Designing a minibinder against an Asp23/Gls24 family protein

The target was an Asp23/Gls24 family envelope stress response protein from Actinomycetota. Its binding site consisted of a strand available for backbone pairing, a neighbouring helix and the adjoining loops.

Target sequence: MEGQASISSEVLARYAADAAREIDGVRGLVASQLYRHRGVRVSSEDGAVSIELHLDVDWGARFPELGRDVQQRVLEYLERMTGSRPAAVNVVIDSVGPSQ

Starting sequence of the 68-residue minibinder: QSSDDLLPLSQRIKFNKVPFKLDEKKKEKVIKYVDEQFKEFAEKNGFTIKFIAKDSGDDLEIEILLTR

The predicted pose of the binder on its target:
Amino acid sequence: MEGQASISSEVLARYAADAAREIDGVRGLVASQLYRHRGVRVSSEDGAVSIELHLDVDWGARFPELGRDVQQRVLEYLERMTGSRPAAVNVVIDSVGPSQ
Amino acid sequence: QSSDDLLPLSQRIKFNKVPFKLDEKKKEKVIKYVDEQFKEFAEKNGFTIKFIAKDSGDDLEIEILLTR
Repeated sequence: MEGQASISSEVLARYAADAAREIDGVRGLVASQLYRHRGVRVSSEDGAVSIELHLDVDWGARFPELGRDVQQRVLEYLERMTGSRPAAVNVVIDSVGPSQ
Repeated sequence: QSSDDLLPLSQRIKFNKVPFKLDEKKKEKVIKYVDEQFKEFAEKNGFTIKFIAKDSGDDLEIEILLTR
């Protein structure tokens, strides 16, 4: 890989958010004071990247399947786009809304 | 190898922004609803489950960890 530059946290957060939005039952991401943009926290420690997603989810969603699907899509997409898998993908459901 | 990509599933569900009022009886129903979903999923997919509900008056948070 030419350059070998680290992917910025902002770009990783954008990729993770895009992947999560593709999963049925995800209404969107929830921004907070600490993660005002995209609702994604990216942490890096000793080269290991952890992704934490803050989601707004349909009340009628099957939570376990949704979390698995989000995790899998994020892992697959980030690996494809950046060449490596994050060490963790954590799903935080901050808001639950009516089914659409 | 793990072709199934079944990494440990770590989820945290916060019920401090739900579209309904969480009184004590409703909290109990929500905990049971979530617990039953995750137990069913864990059994079907061969996971061991850790399930912790944190009920602190105004807030309900459920932490779930599924491992194989």

All structures and binding effects described here were predicted by computation, and none was measured in an experiment.

In the starting design, the binder's first strand paired with target V91 and I93 through the backbones of S10, R12 and K14. The binder's helix lay against the target stretch from R62 to R68, while binder F15 and F20 met target W59. Each variant was compared with the parent sequence, meaning the best design up to that point, and its replacements were carried forward only if it improved on that parent.

Variant 1. D4N/K14R/F38L was predicted to bind much more weakly. No reliable bound structure emerged, so the new contacts were unknown. In the parent, binder K14 formed a salt bridge with target D94, binder F38 rested on target F63 and P64, and binder D4 had no lasting partner. Arginine preserved the positive charge, whereas leucine removed an aromatic face, making F38L a plausible but unproven cause.

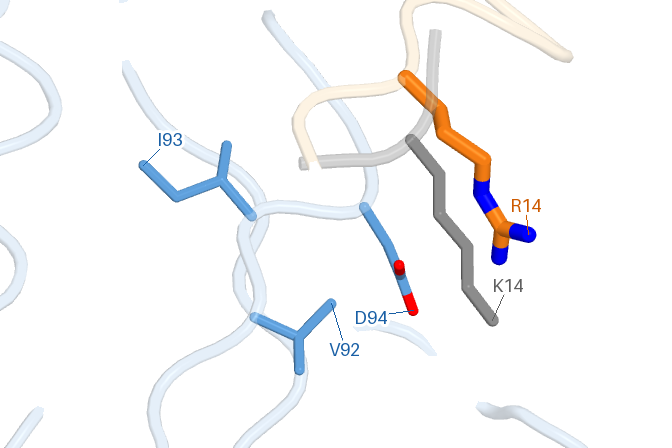
Binder K14R beside target V92, I93 and D94, with the old side chain in gray, the new one in orange and target residues in blue. These views use one predicted model apiece and draw its polar contacts as dashes; a bond that most other predictions lack is treated as absent in the text.

Variant 2. With V18Y/F41H, the design was expected to bind more weakly. Binder F41 had spanned target P64, E65 and R68, but the smaller, more polar histidine reached only P64. Binder V18 had grazed target V96, and tyrosine found no steady contact in its place. Binder K17 also left target S95. Reduced coverage of the target helix probably contributed, although the replacements were not tested separately.

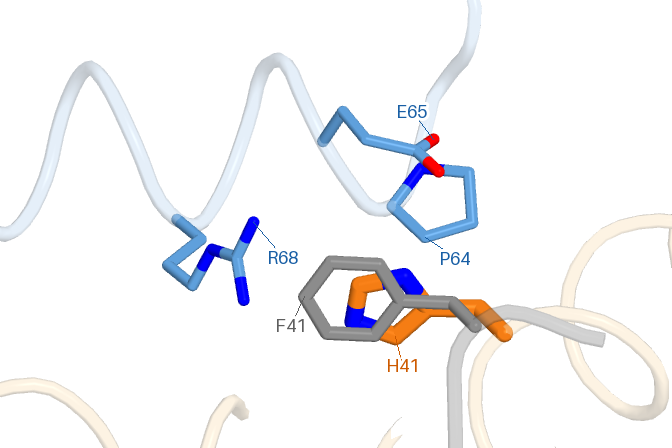
Binder F41H with target P64, E65 and R68.

Variant 3. F20V/Q37V was modelled as binding much more weakly. The binder could not be placed with confidence. Previously, its F20 had lain against target W59, and its Q37 had contacted target R62 and P64 while hydrogen-bonding to the backbone of F63. Valine is short and has no polar side-chain group, so it may have served poorly in either role.

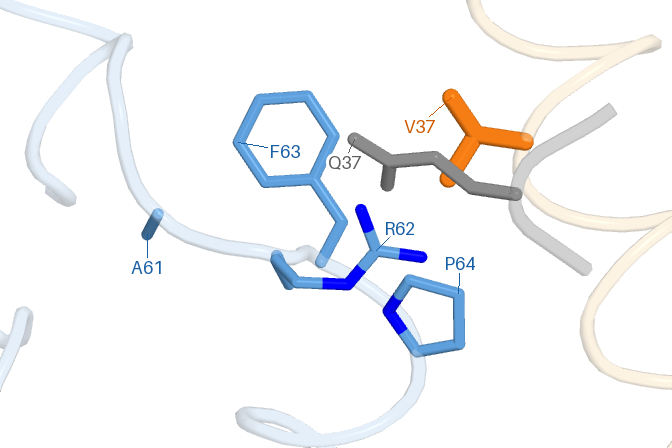
Binder Q37V with target A61, R62, F63 and P64.

Variant 4. For V30N/F38W, the prediction was much weaker binding. The bound arrangement was uncertain. In the parent, binder V30 only brushed target W59, while binder F38 sat against target F63 and P64. A polar asparagine might have unsettled the binder's helix, or the larger tryptophan might have fitted badly; this variant could not distinguish the two.

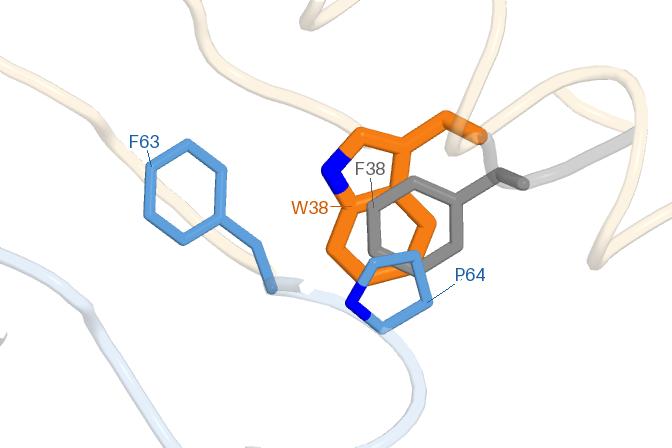
Binder F38W with target F63 and P64.

Variant 5. D5A/L6E/F41L was predicted to bind much more weakly. It yielded no trustworthy complex to inspect. Binder L6 and F41 had both leaned on target R68, with F41 also covering P64 and E65, whereas binder D5 had hardly reached target R85. The hydrocarbon portion of arginine offers a packing surface, and disturbing its nonpolar partners may have cost more than a nearby glutamate could repay.

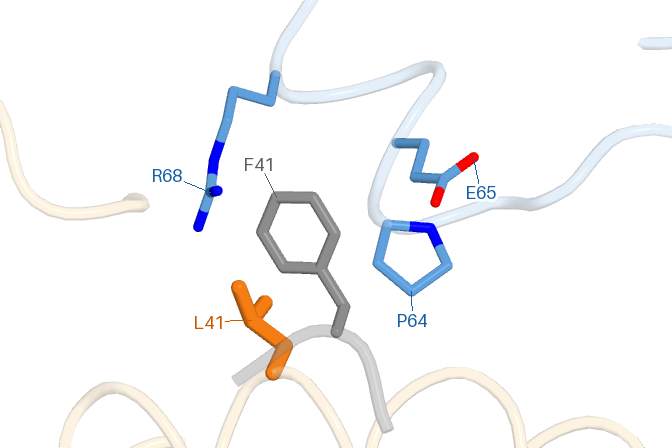
Binder F41L with target P64, E65 and R68.

Variant 6. The combination L9V/F20W/Y33F weakened predicted binding. Binder L9 had contacted target R68 and Q71, but the shorter valine made no persistent contact. Hydrogen bonds from binder P8, S10 and Q11 to target Q71, V91 and F63, respectively, also disappeared. Binder W20 kept the contact with target W59, binder F33 engaged W59 more fully than tyrosine had, and binder F15 gained target V96. These gains apparently did not offset the loosening at the start of the strand.

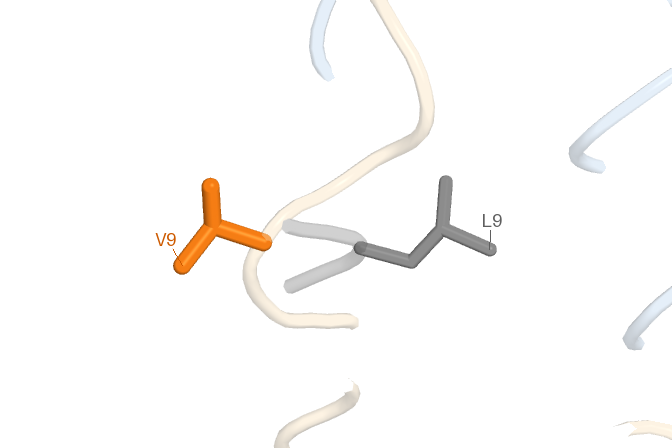
Binder L9V, with the old binder laid onto the new pose and no target residue near enough to be drawn.

Variant 7. S10R/R12I/K14Y was predicted to bind more tightly and became the parent sequence. Backbone pairing with target V91 and I93 survived at the replaced positions. Binder R10 added packing against target N90, binder Y14 lay over target V92 and D94, and binder F15 gained target F63 and V96. The salt bridges from binder R12 to target E52 and from binder K14 to target D94 were lost, as was packing between position 12 and target V92. Those charge pairs were therefore dispensable in this combination. Broader packing and the strand-forming tendency of isoleucine and tyrosine may have compensated, but no single replacement could be credited.

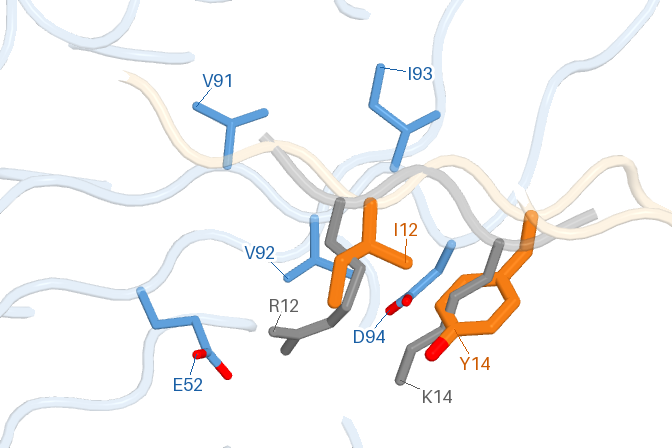
Binder K14Y and R12I with target E52, V91, V92, I93 and D94.

Variant 8. R10P/Q11I/N16S was computed to bind much more weakly than the new parent. Binder P10 still touched target N90 but lost the backbone hydrogen bond with V91. Proline lacks an amide hydrogen, so interrupted strand pairing was a likely explanation. Binder I11 contacted target G67 in place of glutamine's contacts with F63 and V91, and the previously unengaged position 16 just reached target D94. Elsewhere, binder Y14 lost target D94 and binder Y33 gained target F63.

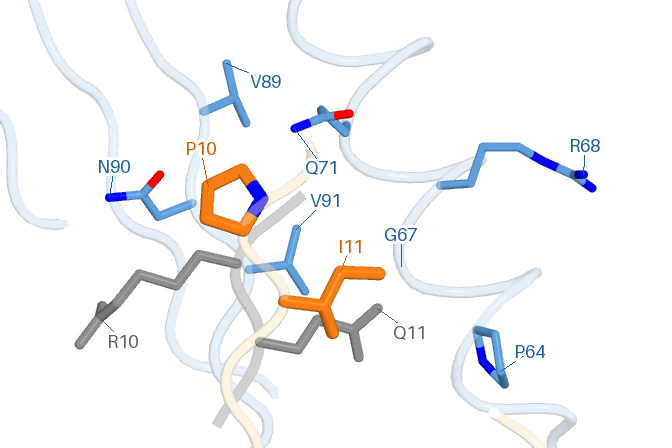
Binder Q11I and R10P with target P64, G67, R68, Q71, V89, N90 and V91.

Variant 9. With L7P/Y14F/I52E, predicted binding was weaker. Binder P7 retained leucine's contact with target L75. Binder F14 kept target V92 and the backbone bond to I93 but no longer touched D94, suggesting a role for the tyrosine hydroxyl. Binder R10 also lost target N90. Binder position 52 had no stable target contact before or after, so any effect of its new charge was presumably indirect.

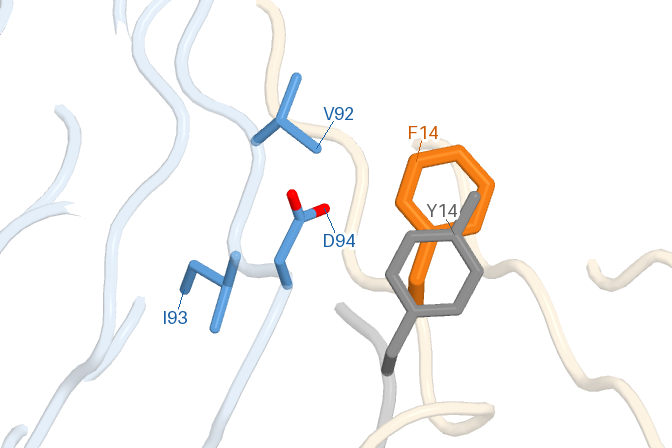
Binder Y14F with target V92, I93 and D94.

Variant 10. R10P/N16S/Q37M was expected to bind much more weakly. The binder shifted on the target, its P10 lost the pairing with target V91, and its S16 only skimmed target I93 and D94. Binder M37 lay against target R62, F63 and P64 but could not reproduce glutamine's hydrogen bond. Binder P8 and Q11 also lost their hydrogen bonds, and binder L9 left target G67. The result again pointed toward proline, although both proline-10 variants also carried N16S and a further replacement.

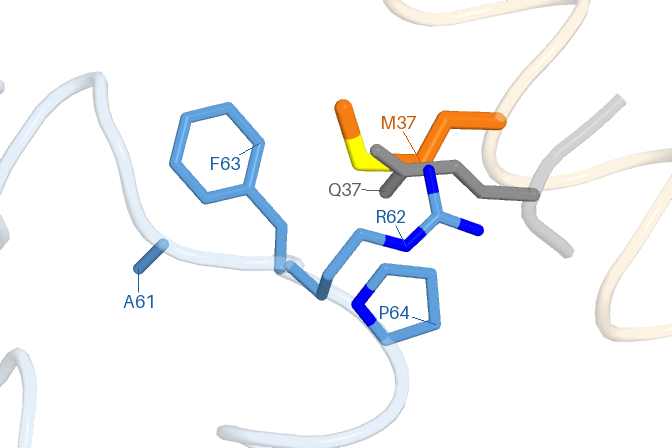
Binder Q37M with target A61, R62, F63 and P64.

Variant 11. F38W alone was predicted to bind much more weakly. Tryptophan kept the contact with target P64 but lost F63, and new contacts from binder P19 to target G97 and P98 and from binder Y33 to target W59 did not compensate. The larger ring seemingly could not settle where phenylalanine had. This replacement might also have accounted for much of the loss in variant 4.

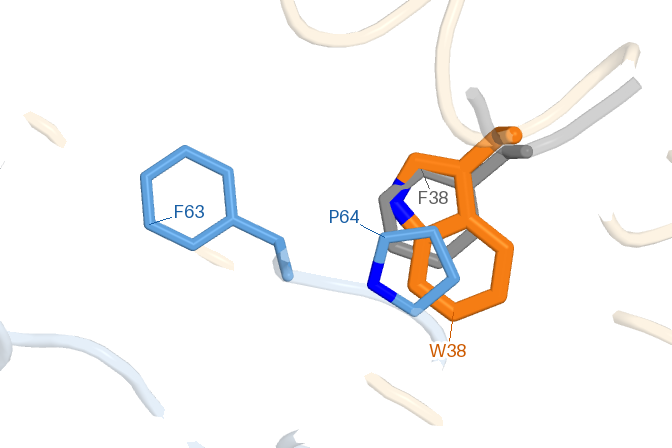
Binder F38W beside target F63 and P64.

Variant 12. Q11V alone was predicted to bind more tightly, and it was carried forward. Glutamine had hydrogen-bonded to the backbone of target F63 and contacted V91, whereas valine made only glancing contact with V91 and I93. Binder F15 also lost target F63. The contacts thus did not explain the gain. Valine's preference for strands, or a lower cost of removing water from its side chain, may have helped. Isoleucine shares these properties, but any benefit in variant 8 could have been masked by the accompanying replacements.

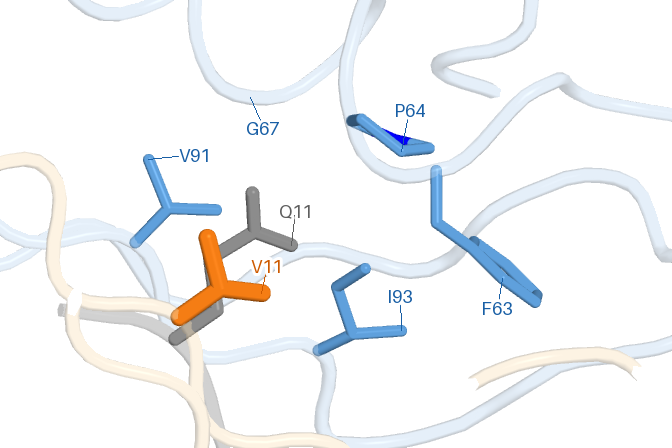
Binder Q11V with target F63, P64, G67, V91 and I93.

Variant 13. The binder replacements D4G/R68K left predicted binding essentially unchanged, and the parent sequence was retained. Binder D4 had grazed target R85, and glycine similarly brushed L75 and R85. The binder's last residue had no regular partner as either arginine or lysine. Both positions appeared peripheral to the interface.

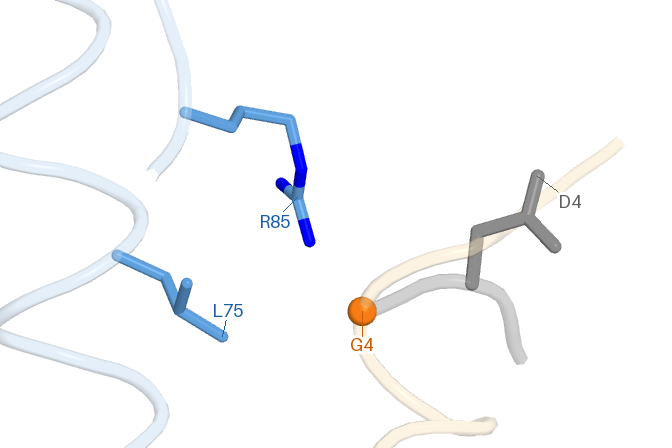
Binder D4G with target L75 and R85.

Variant 14. D5E/P19E was modelled as binding more tightly and became the parent sequence. Neither glutamate held a steady target contact, although binder D5 had lightly touched target Q72 and binder P19 had rested on target P98. Instead, binder F15 regained target F63 and binder F20 gained target V96. Removing proline may have let the loop seat these rings better, but a contribution from D5E could not be excluded.

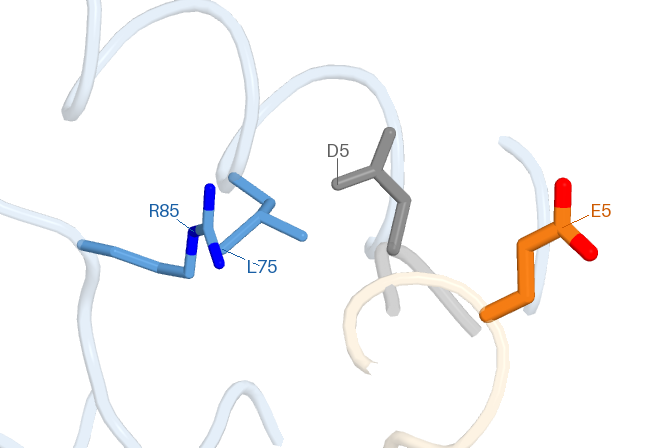
Binder D5E with target L75 and R85.

Variant 15. For F15W, the prediction was weaker binding. Tryptophan contacted target W59, F63 and V96, just as phenylalanine had, but the nearby binder F20 lost W59. The bulkier ring may have crowded its neighbour, illustrating how a replacement can preserve its own contacts while costing those of another residue.

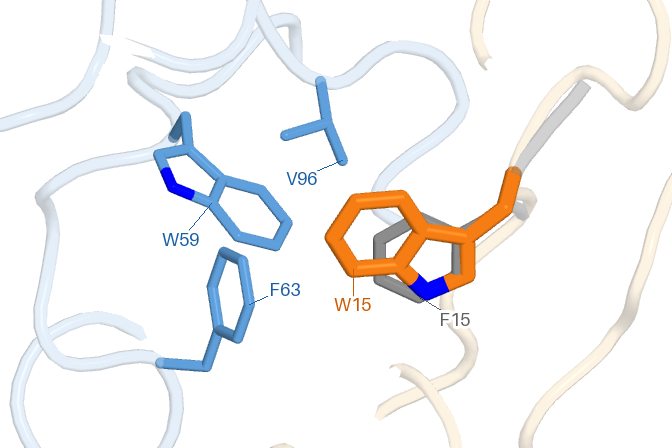
Binder F15W with target W59, F63 and V96.

Variant 16. Y14D/F20N/Q37F was computed to bind much more weakly. Binder D14 kept the backbone bond with target I93 but gave up tyrosine's packing and placed a negative charge near target D94. Binder N20 lost target W59 and V96, and binder F15 and Y33 also left W59. Binder F37 retained only target P64, without the R62 contact or the hydrogen bond to F63. Charge repulsion, lost aromatic packing and the missing hydrogen bond could each have contributed.

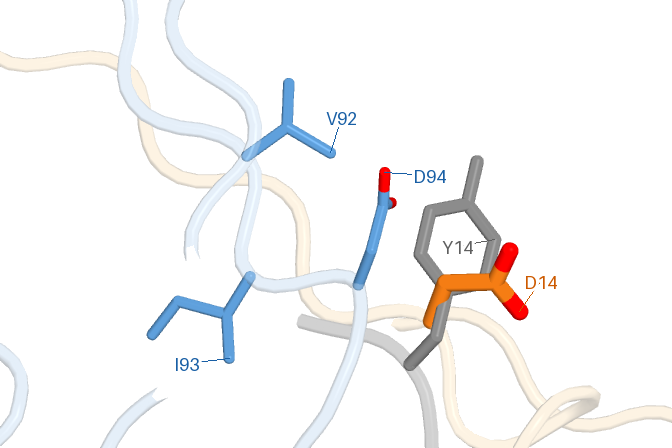
Binder Y14D with target V92, I93 and D94.

The best design overall was variant 14, which carried D5E/S10R/Q11V/R12I/K14Y/P19E relative to the start. It was predicted to bind much more tightly than the starting design, and its interface was modelled with confidence.

Final sequence: QSSDELLPLRVIIYFNKVEFKLDEKKKEKVIKYVDEQFKEFAEKNGFTIKFIAKDSGDDLEIEILLTR

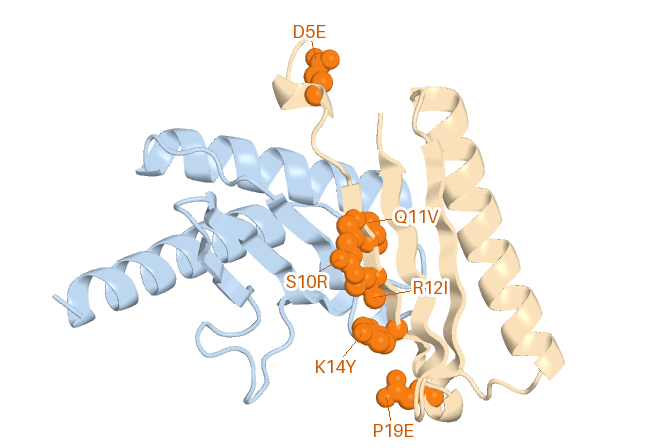
The whole final complex, with the target in pale blue, the binder in pale orange and side chains that differ from the start as orange spheres.

Taken together, the predictions favored a binder strand paired with target V91 and I93 through the backbone at positions 10, 12 and 14. The preferred side chains were arginine at 10 against target N90, a small nonpolar valine at 11, isoleucine at 12 against target V92, and tyrosine at 14 over V92 and D94. Binder L9 provided nonpolar reach to the target helix, and the unchanged binder I13 bridged target F63 and I93.

Beside the strand, the predictions favored phenylalanine at binder positions 15 and 20 around target W59 and V96, at 38 against target F63 and P64, and at 41 across target P64, E65 and R68. Glutamine at binder position 37 supplied both packing and a hydrogen bond to the target backbone. Binder E40 and N45 added polar contacts with target R62 and R68, though neither was varied.

The clearest replacements to avoid were tryptophans at binder positions 15 and 38. On the less direct evidence of combined replacements, the predictions also disfavored proline at 10, a negative charge at 14, smaller side chains at 9, 20, 38 or 41, and the loss of glutamine at 37.